# Designing an antibody Fv against a bacterial aminomethyltransferase C-terminal domain-containing protein

Target sequence: MQGVQMAGKRLPLPGTKVYVEGREVGEVSSGVFSPMLDCGIAFAFVDSSIPLGTPCTLELRGRHEPATIVSKRFLKKAKS

Starting VH and VL, each numbered sequentially: VH: QVQLQESGPGLVKPSETLSLTCTVSGYSIAYVGYWNWIRQPFGKGLEWMGYINYNGNTNFNPSLKNRVTISRDTSKNQFSLKLSSVTAADTAVYYCARGRAAYEMDYWGQGTTVTVSS VL: DIQMTQSPSSLSASVGDRVTITCRASQDIYKFLNWYQQKPGKAPKLLIYYADYLQSGVPSRFSGSGSGTDYTFTISSLQPEDIATYFCQQARRLPLTFGGGTKLEIK

The two are predicted to dock like this:
């Protein structure tokens, strides 16, 4: 399980698919808006070969929104 | 509101080390984010120099990596740039910037001019 | 490294004109392309991210489009305060790289 930081403020819901270079690599397990970070954050099950810092997208309401694979440890501090 | 401000000497002699500090307010540099240095030589475009991220890990532009060091002091909420062995070609405006997810830079410092001259 | 070729390098247009600036990447960047405005003597300001998302607080006359290697930035109706140099920046791979810029002037 890894963290995901959204570029935007939309809340990623459980079941949201995670993509890298057009390939589905994972799925969101939980998400919340972080007032501290001023963006959406999530925990997701992601293919273990995907390094931290990898640009990704999440499919929200039929659109791909940009995000980054990040360490779950730092997201725990920012989870409201 | 997140604010960044560069500080450091505006004049550096050739062969010496350029040293700048970025002071961040309104957001902790230990939280998720990418803390970048970008420069703009006069008459040229923008050149990304590198970042230090929320974990303290660094990445540098390969064209500069043997001369560039980026460090941070989380207790002061500051991150710093050192560029060794400078020449006149390193004369530029230097910016610090916060990188968001997908490396877009949404907050920039005002920039500081560094002149390399004897 | 991913090279960004931005055109034109300069542009002169009248208030109310539609302005178009292009960037071409040397390889597919999967829409990881940002647009910045830099007014004289100031730092760049983020306008568009992920090719076509408008940054918060940016006027709606600014827009972006594109995919693959070809990306376009548009000002639908040029205003006097839009005098600036505009830059694209790819965010697909390190090192991050910028286009050469487009200096926009008003006649």
């Amino acid at each position: 399980m890894q963290g995901v930081q959204m570029a935007g403020k939309r809340l990623p819901l459980p079941g949201t698919k995670v993509y890298v270079e057009g390939r589905e690599v994972g799925e969101v397990s939980s998400g919340v808006f972080s007032p501290m970070l001023d963006c959406g954050i999530a925990f997701a099950f992601v293919d273990s070969s995907i390094p931290l810092g990898t640009p990704c997208t999440l499919e929200l309401r039929g659109r791909h929104e940009p995000a980054t694979i990040v360490s779950k440890r730092f997201l725990k501090k920012a989870k409201s | 509101q997140v604010q960044l401000q560069e500080s450091g000497p505006g004049l550096v002699k050739p062969s010496e080390t350029l040293s700048l500090t970025c002071t961040v307010s309104g957001y902790s540099i230990a939280y998720v984010g990418y803390w970048n240095w970008i420069r703009q030589p006069f008459g040229k475009g923008l050149e990304w120099m590198g970042y230090i991220n929320y974990n303290g890990n660094t990445n540098f532009n390969p064209s500069l990596k043997n001369r560039v060091t980026i460090s941070r002091d989380t207790s002061k909420n500051q991150f710093s740039l050192k560029l060794s062995s400078v020449t006149a070609a390193d004369t530029a405006v230097y910016y610090c910037a916060r990188g968001r997810a997908a490396y877009e830079m949404d907050y920039w410092g005002q920039g500081t001019t560094v002149t390399v001259s004897s | 490294d991913i090279q960004m070729t931005q055109s034109p390098s300069s542009l002169s247009a009248s208030v109310g004109d539609r302005v178009t600036i292009t960037c071409r990447a040397s390889q597919d960047i999967y829409k990881f392309l940002n647009w910045y405005q830099q007014k004289p003597g100031k730092a760049p300001k983020l306008l568009i991210y992920y090719a076509d998302y408008l940054q918060s607080g940016v006027p709606s006359r600014f827009s972006g489009s594109g995919s693959g290697t070809d990306y376009t930035f548009t000002i639908s109706s040029l205003q006097p305060e839009d005098i600036a140099t505009y830059f694209c920046q790819q965010a697909r791979r390190l090192p991050l790289t910028f286009g050469g810029g487009t200096k926009l002037e008003i006649k």

All structures and effects here come from computation, not experiment.

## VH loops and the VL rim

Q: What follows from threonine in place of VH Ala30, aspartate in place of VH Asn53 and serine in place of VH Asn55?

A: Computed binding goes up sharply, and this variant becomes the parent, the design that later swaps build on. Position 30 still grazes target Phe74, position 55 still rests against it, and position 53 makes no lasting contact. These contacts do not explain the gain.

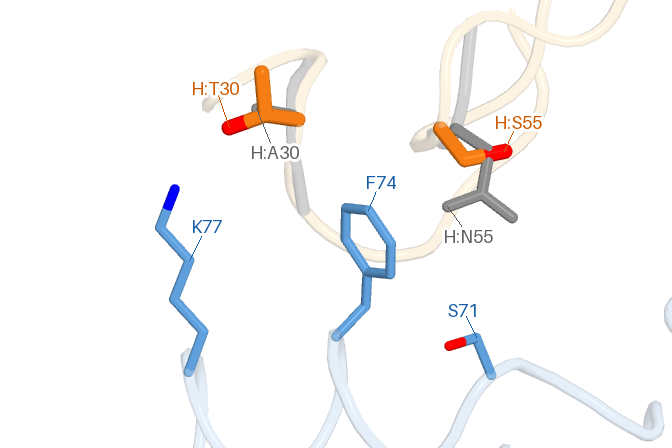
VH Asn55 to serine and Ala30 to threonine near target Ser71, Phe74 and Lys77, with old side chains gray, new ones orange and target residues blue. Throughout, dashed lines are the polar contacts of just the one model drawn; the text follows the consensus of the predictions, so the two can differ.

Q: How does the parent take alanine in place of VH Tyr103 and lysine in place of VL Tyr30?

A: The modelled interface deteriorates greatly, so the parent stays. Tyr103 lies against target Pro55 and hydrogen-bonds to the Gly53 backbone, while Tyr30 touches target Glu21. The variant has no reliable placement, and losing either ring could be responsible.

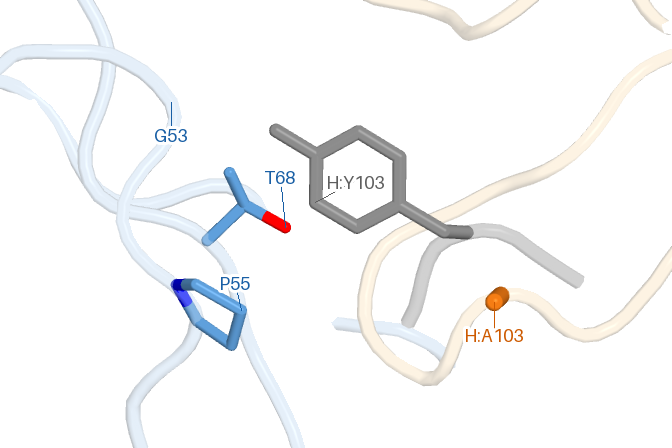
VH Tyr103 to alanine, with target Gly53, Pro55 and Thr68.

Q: What about glycine in place of VH Arg100 and alanine in place of VH Glu104?

A: This variant is expected to be a stronger binder and becomes the parent. Arginine's hydrogen bond to the target Leu37 backbone goes, as does glutamate's faint touch on target Ala7; glycine only brushes target Gln5. The backbone hydrogen bond to target Thr68 moves from VH Ala101 to Ala102, suggesting that the trimmed loop settles differently.

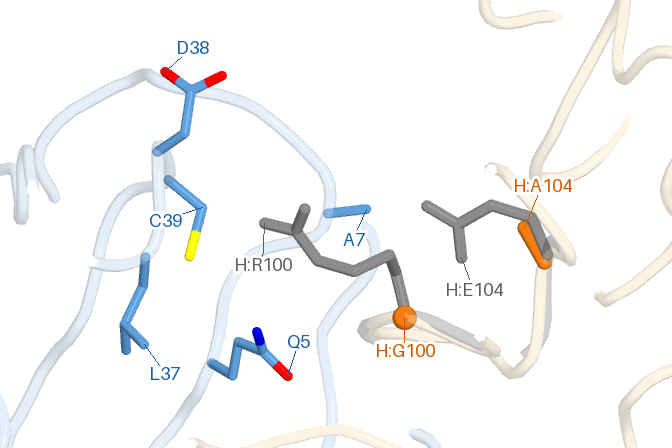
VH Arg100 to glycine and Glu104 to alanine, with target Gln5, Ala7 and Leu37.

Q: What comes of tryptophan in place of VH Ser55 and lysine in place of VL Arg93?

A: Computed binding goes down, and both swaps are dropped. Tryptophan trades target Phe74 for Ser71, Arg73 and Lys76, and the first VH loop gains contacts too. Lysine, however, loses arginine's salt bridge to target Glu21. That loss, or a shift forced by the bulky ring, may outweigh the additions.

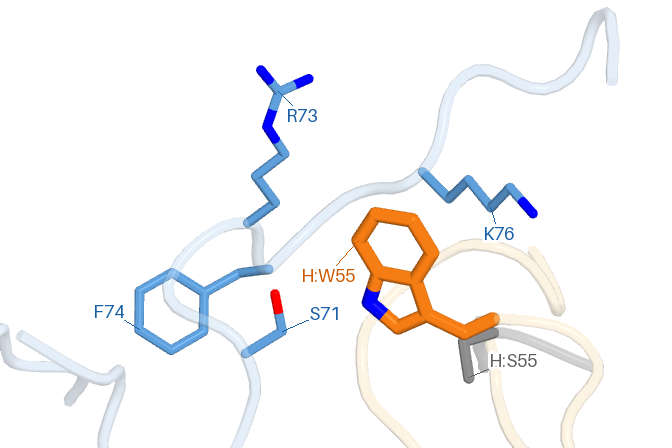
VH Ser55 to tryptophan, with target Ser71, Arg73, Phe74 and Lys76.

Q: What happens with aspartate in place of VH Tyr54 and leucine in place of VL Phe32?

A: A much weaker binder is expected, and the parent is kept. Tyr54 covers target Val70, Ser71 and Phe74 and hydrogen-bonds to the Ser71 backbone; Phe32 sits on target Pro55 and Cys56. The variant cannot be positioned with confidence. Aspartate probably suits its largely nonpolar patch poorly, though leucine may share the blame.

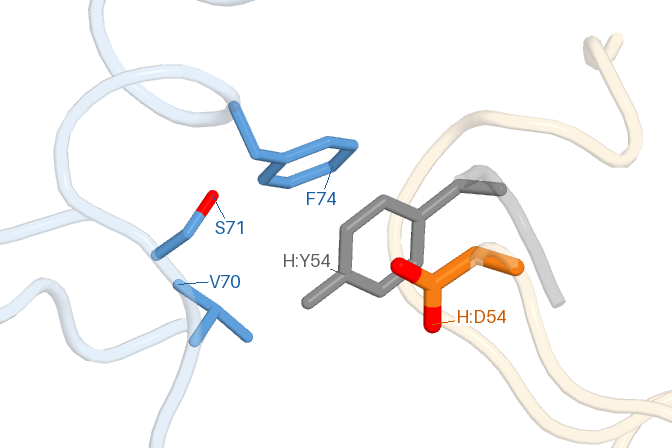
VH Tyr54 to aspartate, with target Val70, Ser71 and Phe74.

Q: And phenylalanine in place of VH Tyr34, with lysine in place of VL Arg92?

A: Computed binding holds about level, so neither is adopted. Phenylalanine settles against target Thr68, which tyrosine only skims. Lysine preserves arginine's packing and salt bridge with target Glu21, as a similarly long, positive side chain can.

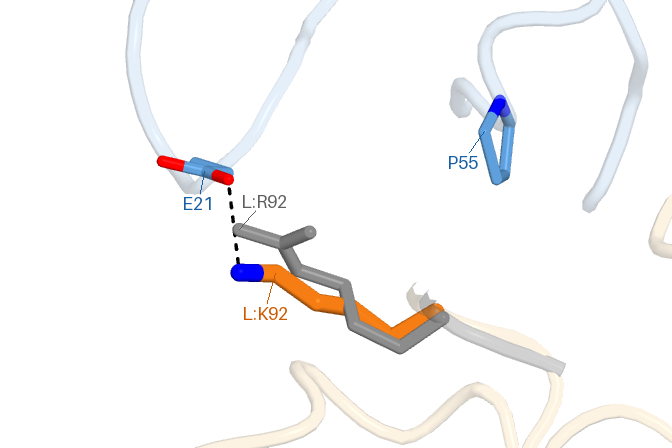
VL Arg92 to lysine, with target Glu21 and Pro55.

Q: What is the effect of phenylalanine in place of both VH Tyr54 and VH Tyr103?

A: Computed binding goes down steeply, leaving the parent in place. The variant has no dependable pose, although both rings remain. The tyrosines hydrogen-bond to the target backbone at Ser71 and Gly53 respectively, so at least one hydroxyl likely serves as an anchor.

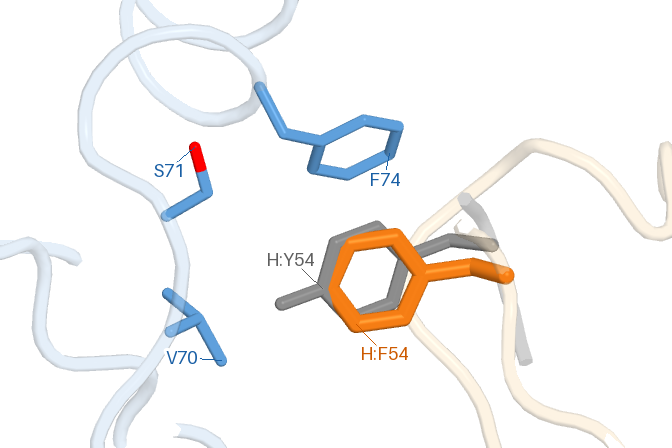
VH Tyr54 to phenylalanine, with target Val70, Ser71 and Phe74.

Q: How do phenylalanine in place of VH Tyr27 and asparagine in place of VL Arg92 fare?

A: The modelled interface improves, making this the parent. Phenylalanine keeps tyrosine's contact with target Leu37, a nonpolar partner that needs no hydroxyl. Asparagine replaces the salt bridge to target Glu21 with a hydrogen bond, and VL Phe32 gains target Thr57. Either swap could account for the improvement.

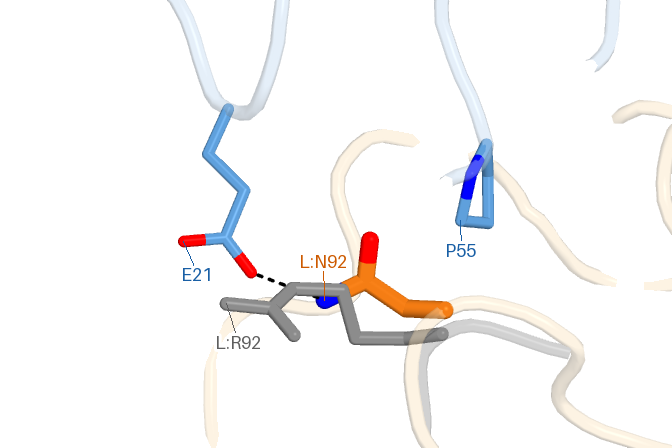
VL Arg92 to asparagine, with target Glu21 and Pro55.

Q: What results from leucine in place of VH Tyr31 and methionine in place of VH Tyr54?

A: The variant is expected to be a weaker binder and is set aside. Leucine holds target Met36 but loses Lys77. Methionine retains only target Phe74, giving up Val70, Ser71 and the backbone hydrogen bond. Nonpolar bulk alone seems an incomplete substitute for Tyr54.

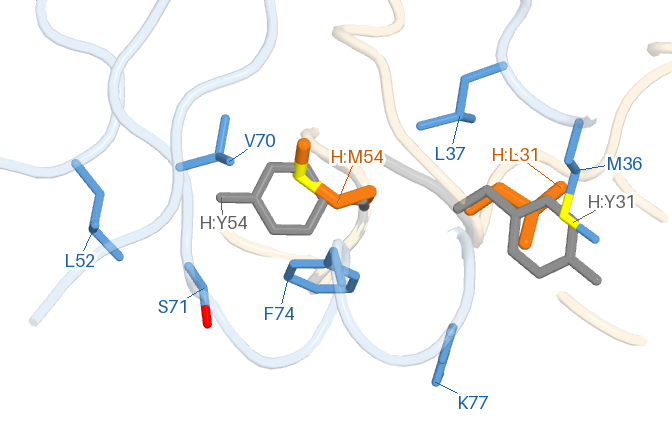
VH Tyr54 to methionine and Tyr31 to leucine, with target Met36, Val70, Ser71, Phe74 and Lys77.

## The centre of the site

Q: What do glutamine in place of VH Ala101 and leucine in place of VL Tyr50 do?

A: The modelled interface deteriorates severely, and the parent stands. Ala101 nestles against target Gln5 and Ala7, while Tyr50 spans target Thr57 and Pro66. No trustworthy pose emerges; crowding by glutamine and loss of the flat ring are both plausible causes.

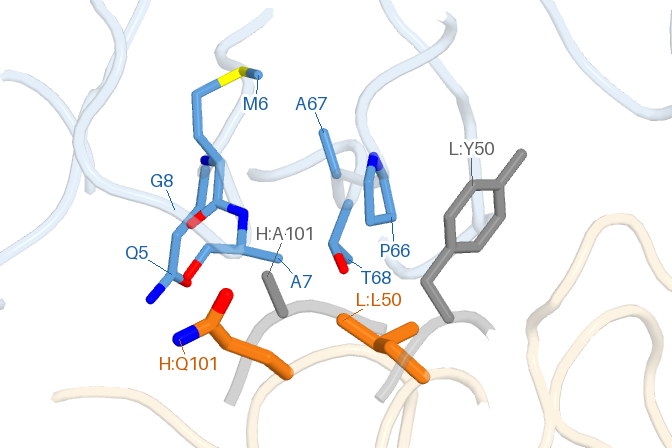
VH Ala101 to glutamine and VL Tyr50 to leucine, with target Gln5, Ala7 and Pro66.

Q: What about histidine in place of VH Ala101 and asparagine in place of VL Tyr50?

A: Computed binding goes down a long way, so neither is kept. Histidine touches target Ala7 but loses Gln5, and asparagine touches target Pro66 but loses Thr57. VL Tyr49 also leaves Pro66, suggesting a disturbance that spreads beyond the swapped residues.

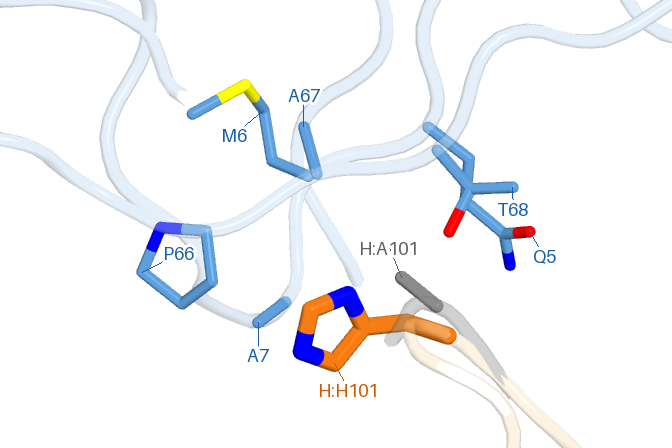
VH Ala101 to histidine, with target Gln5, Ala7 and Pro66.

## The edges near target Met36 and Glu21

Q: How does the parent respond to asparagine in place of VH Tyr31 and leucine in place of VL Asn92?

A: The modelled interface is about as good as before, and the parent remains. Asparagine keeps target Met36 but not Lys77. Leucine leans on target Glu21 without the hydrogen bond, and VL Phe32 loses target Thr57. These contacts appear dispensable.

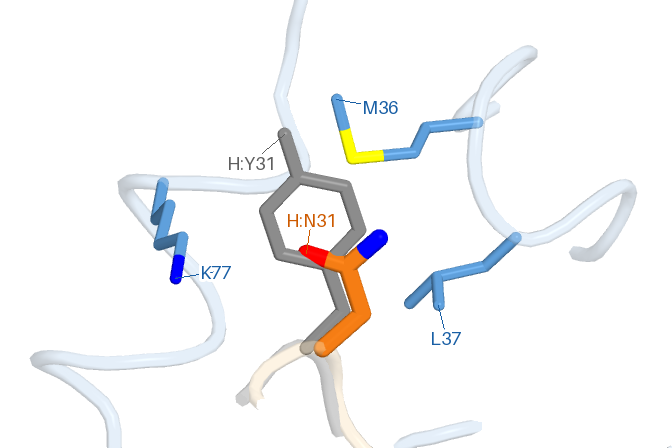
VH Tyr31 to asparagine, with target Met36, Leu37 and Lys77.

Q: And alanine in place of VH Thr30, again with asparagine in place of VH Tyr31?

A: Computed binding scarcely moves, so the parent is retained. Both positions lose target Lys77; alanine still grazes target Phe74, and asparagine holds Met36. Threonine therefore seems inessential, despite belonging to the first gain.

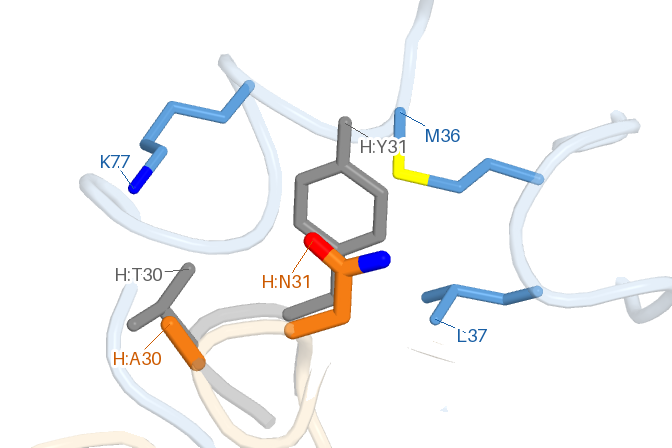
VH Tyr31 to asparagine and Thr30 to alanine, with target Met36, Leu37 and Lys77.

## Around target Pro66

Q: What follows from isoleucine in place of VL Tyr50 and arginine in place of VL Tyr53?

A: A far weaker binder is expected, and the swaps are discarded. Isoleucine loses target Thr57, and VL Tyr49 slips off target Pro66. Tyr53 hydrogen-bonds to target Arg63 and Glu65 and contacts Pro66. Arginine forms a salt bridge with Glu65 but lies close to Arg63, where repulsion may add to the damage.

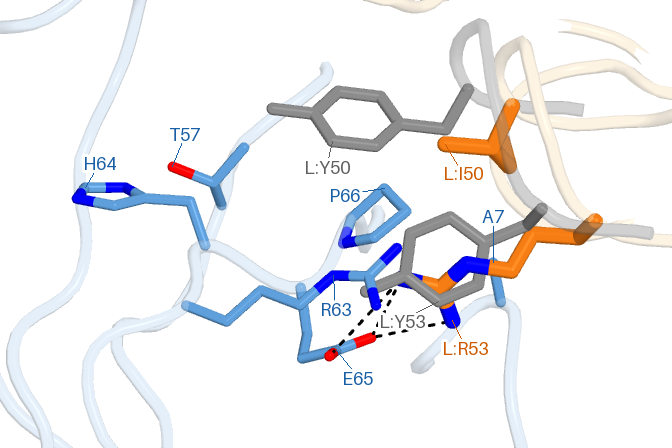
VL Tyr53 to arginine and Tyr50 to isoleucine, with target Thr57, Arg63, Glu65 and Pro66.

Q: What happens with tyrosine in place of VH Phe27, arginine in place of VH Tyr103 and leucine in place of VL Tyr50?

A: The modelled interface deteriorates badly, and the parent stays. Tyrosine keeps target Leu37, and arginine reproduces the contacts with target Gly53 and Pro55. Leucine keeps target Pro66 but loses Thr57, while VH Ala101 loses target Gln5 and VH Ala102 its bond to target Thr68. Every variant lacking Tyr50 fares far worse, implicating that ring, though it is never swapped alone.

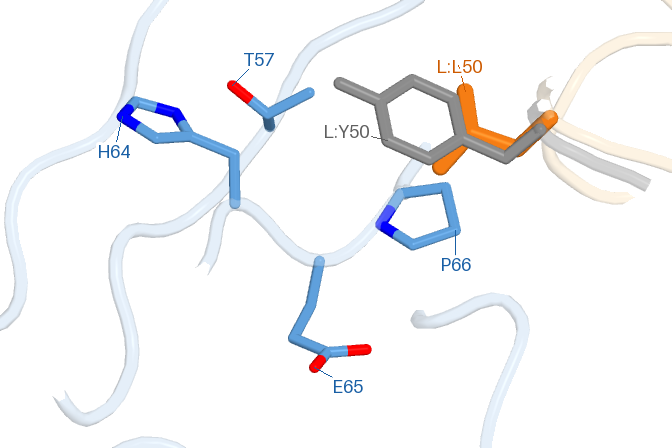
VL Tyr50 to leucine, with target Thr57, Glu65 and Pro66.

## What the target wants

The best design, predicted to bind far better than the start, carries VH Phe27, Thr30, Asp53, Ser55, Gly100 and Ala104 with VL Asn92: VH: QVQLQESGPGLVKPSETLSLTCTVSGFSITYVGYWNWIRQPFGKGLEWMGYIDYSGNTNFNPSLKNRVTISRDTSKNQFSLKLSSVTAADTAVYYCARGGAAYAMDYWGQGTTVTVSS VL: DIQMTQSPSSLSASVGDRVTITCRASQDIYKFLNWYQQKPGKAPKLLIYYADYLQSGVPSRFSGSGSGTDYTFTISSLQPEDIATYFCQQANRLPLTFGGGTKLEIK

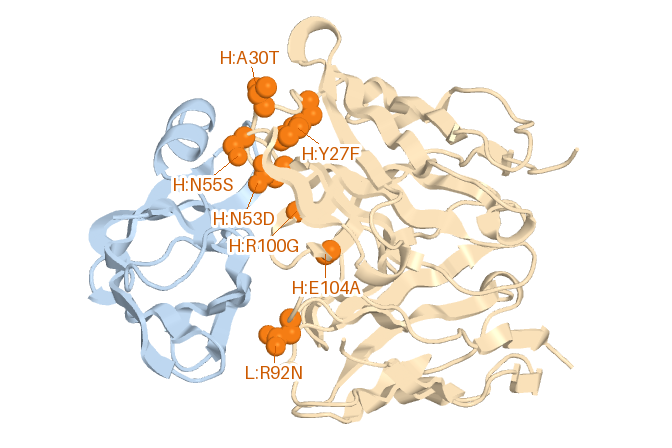
The final complex, with the target pale blue, the binder pale orange and side chains that differ from the start as orange spheres.

Because swaps come in groups, individual roles are inferred. The predictions favor tyrosine at VH 54, covering target Val70 and Phe74 and bonding to the Ser71 backbone; at VH 103, on target Pro55 and bonding to the Gly53 backbone; and at VL 50, spanning target Thr57 and Pro66. They also favor small residues at VH 55, 100, 101 and 104, and keeping VL Tyr53 by target Arg63 and Glu65 and VL Arg93 paired with target Glu21. VH 30, 31 and 34 and VL 92 look more tolerant.

The predictions argue against stripping rings or hydroxyls from the anchoring tyrosines, enlarging VH 55 or 101, and placing positive charge beside target Arg63.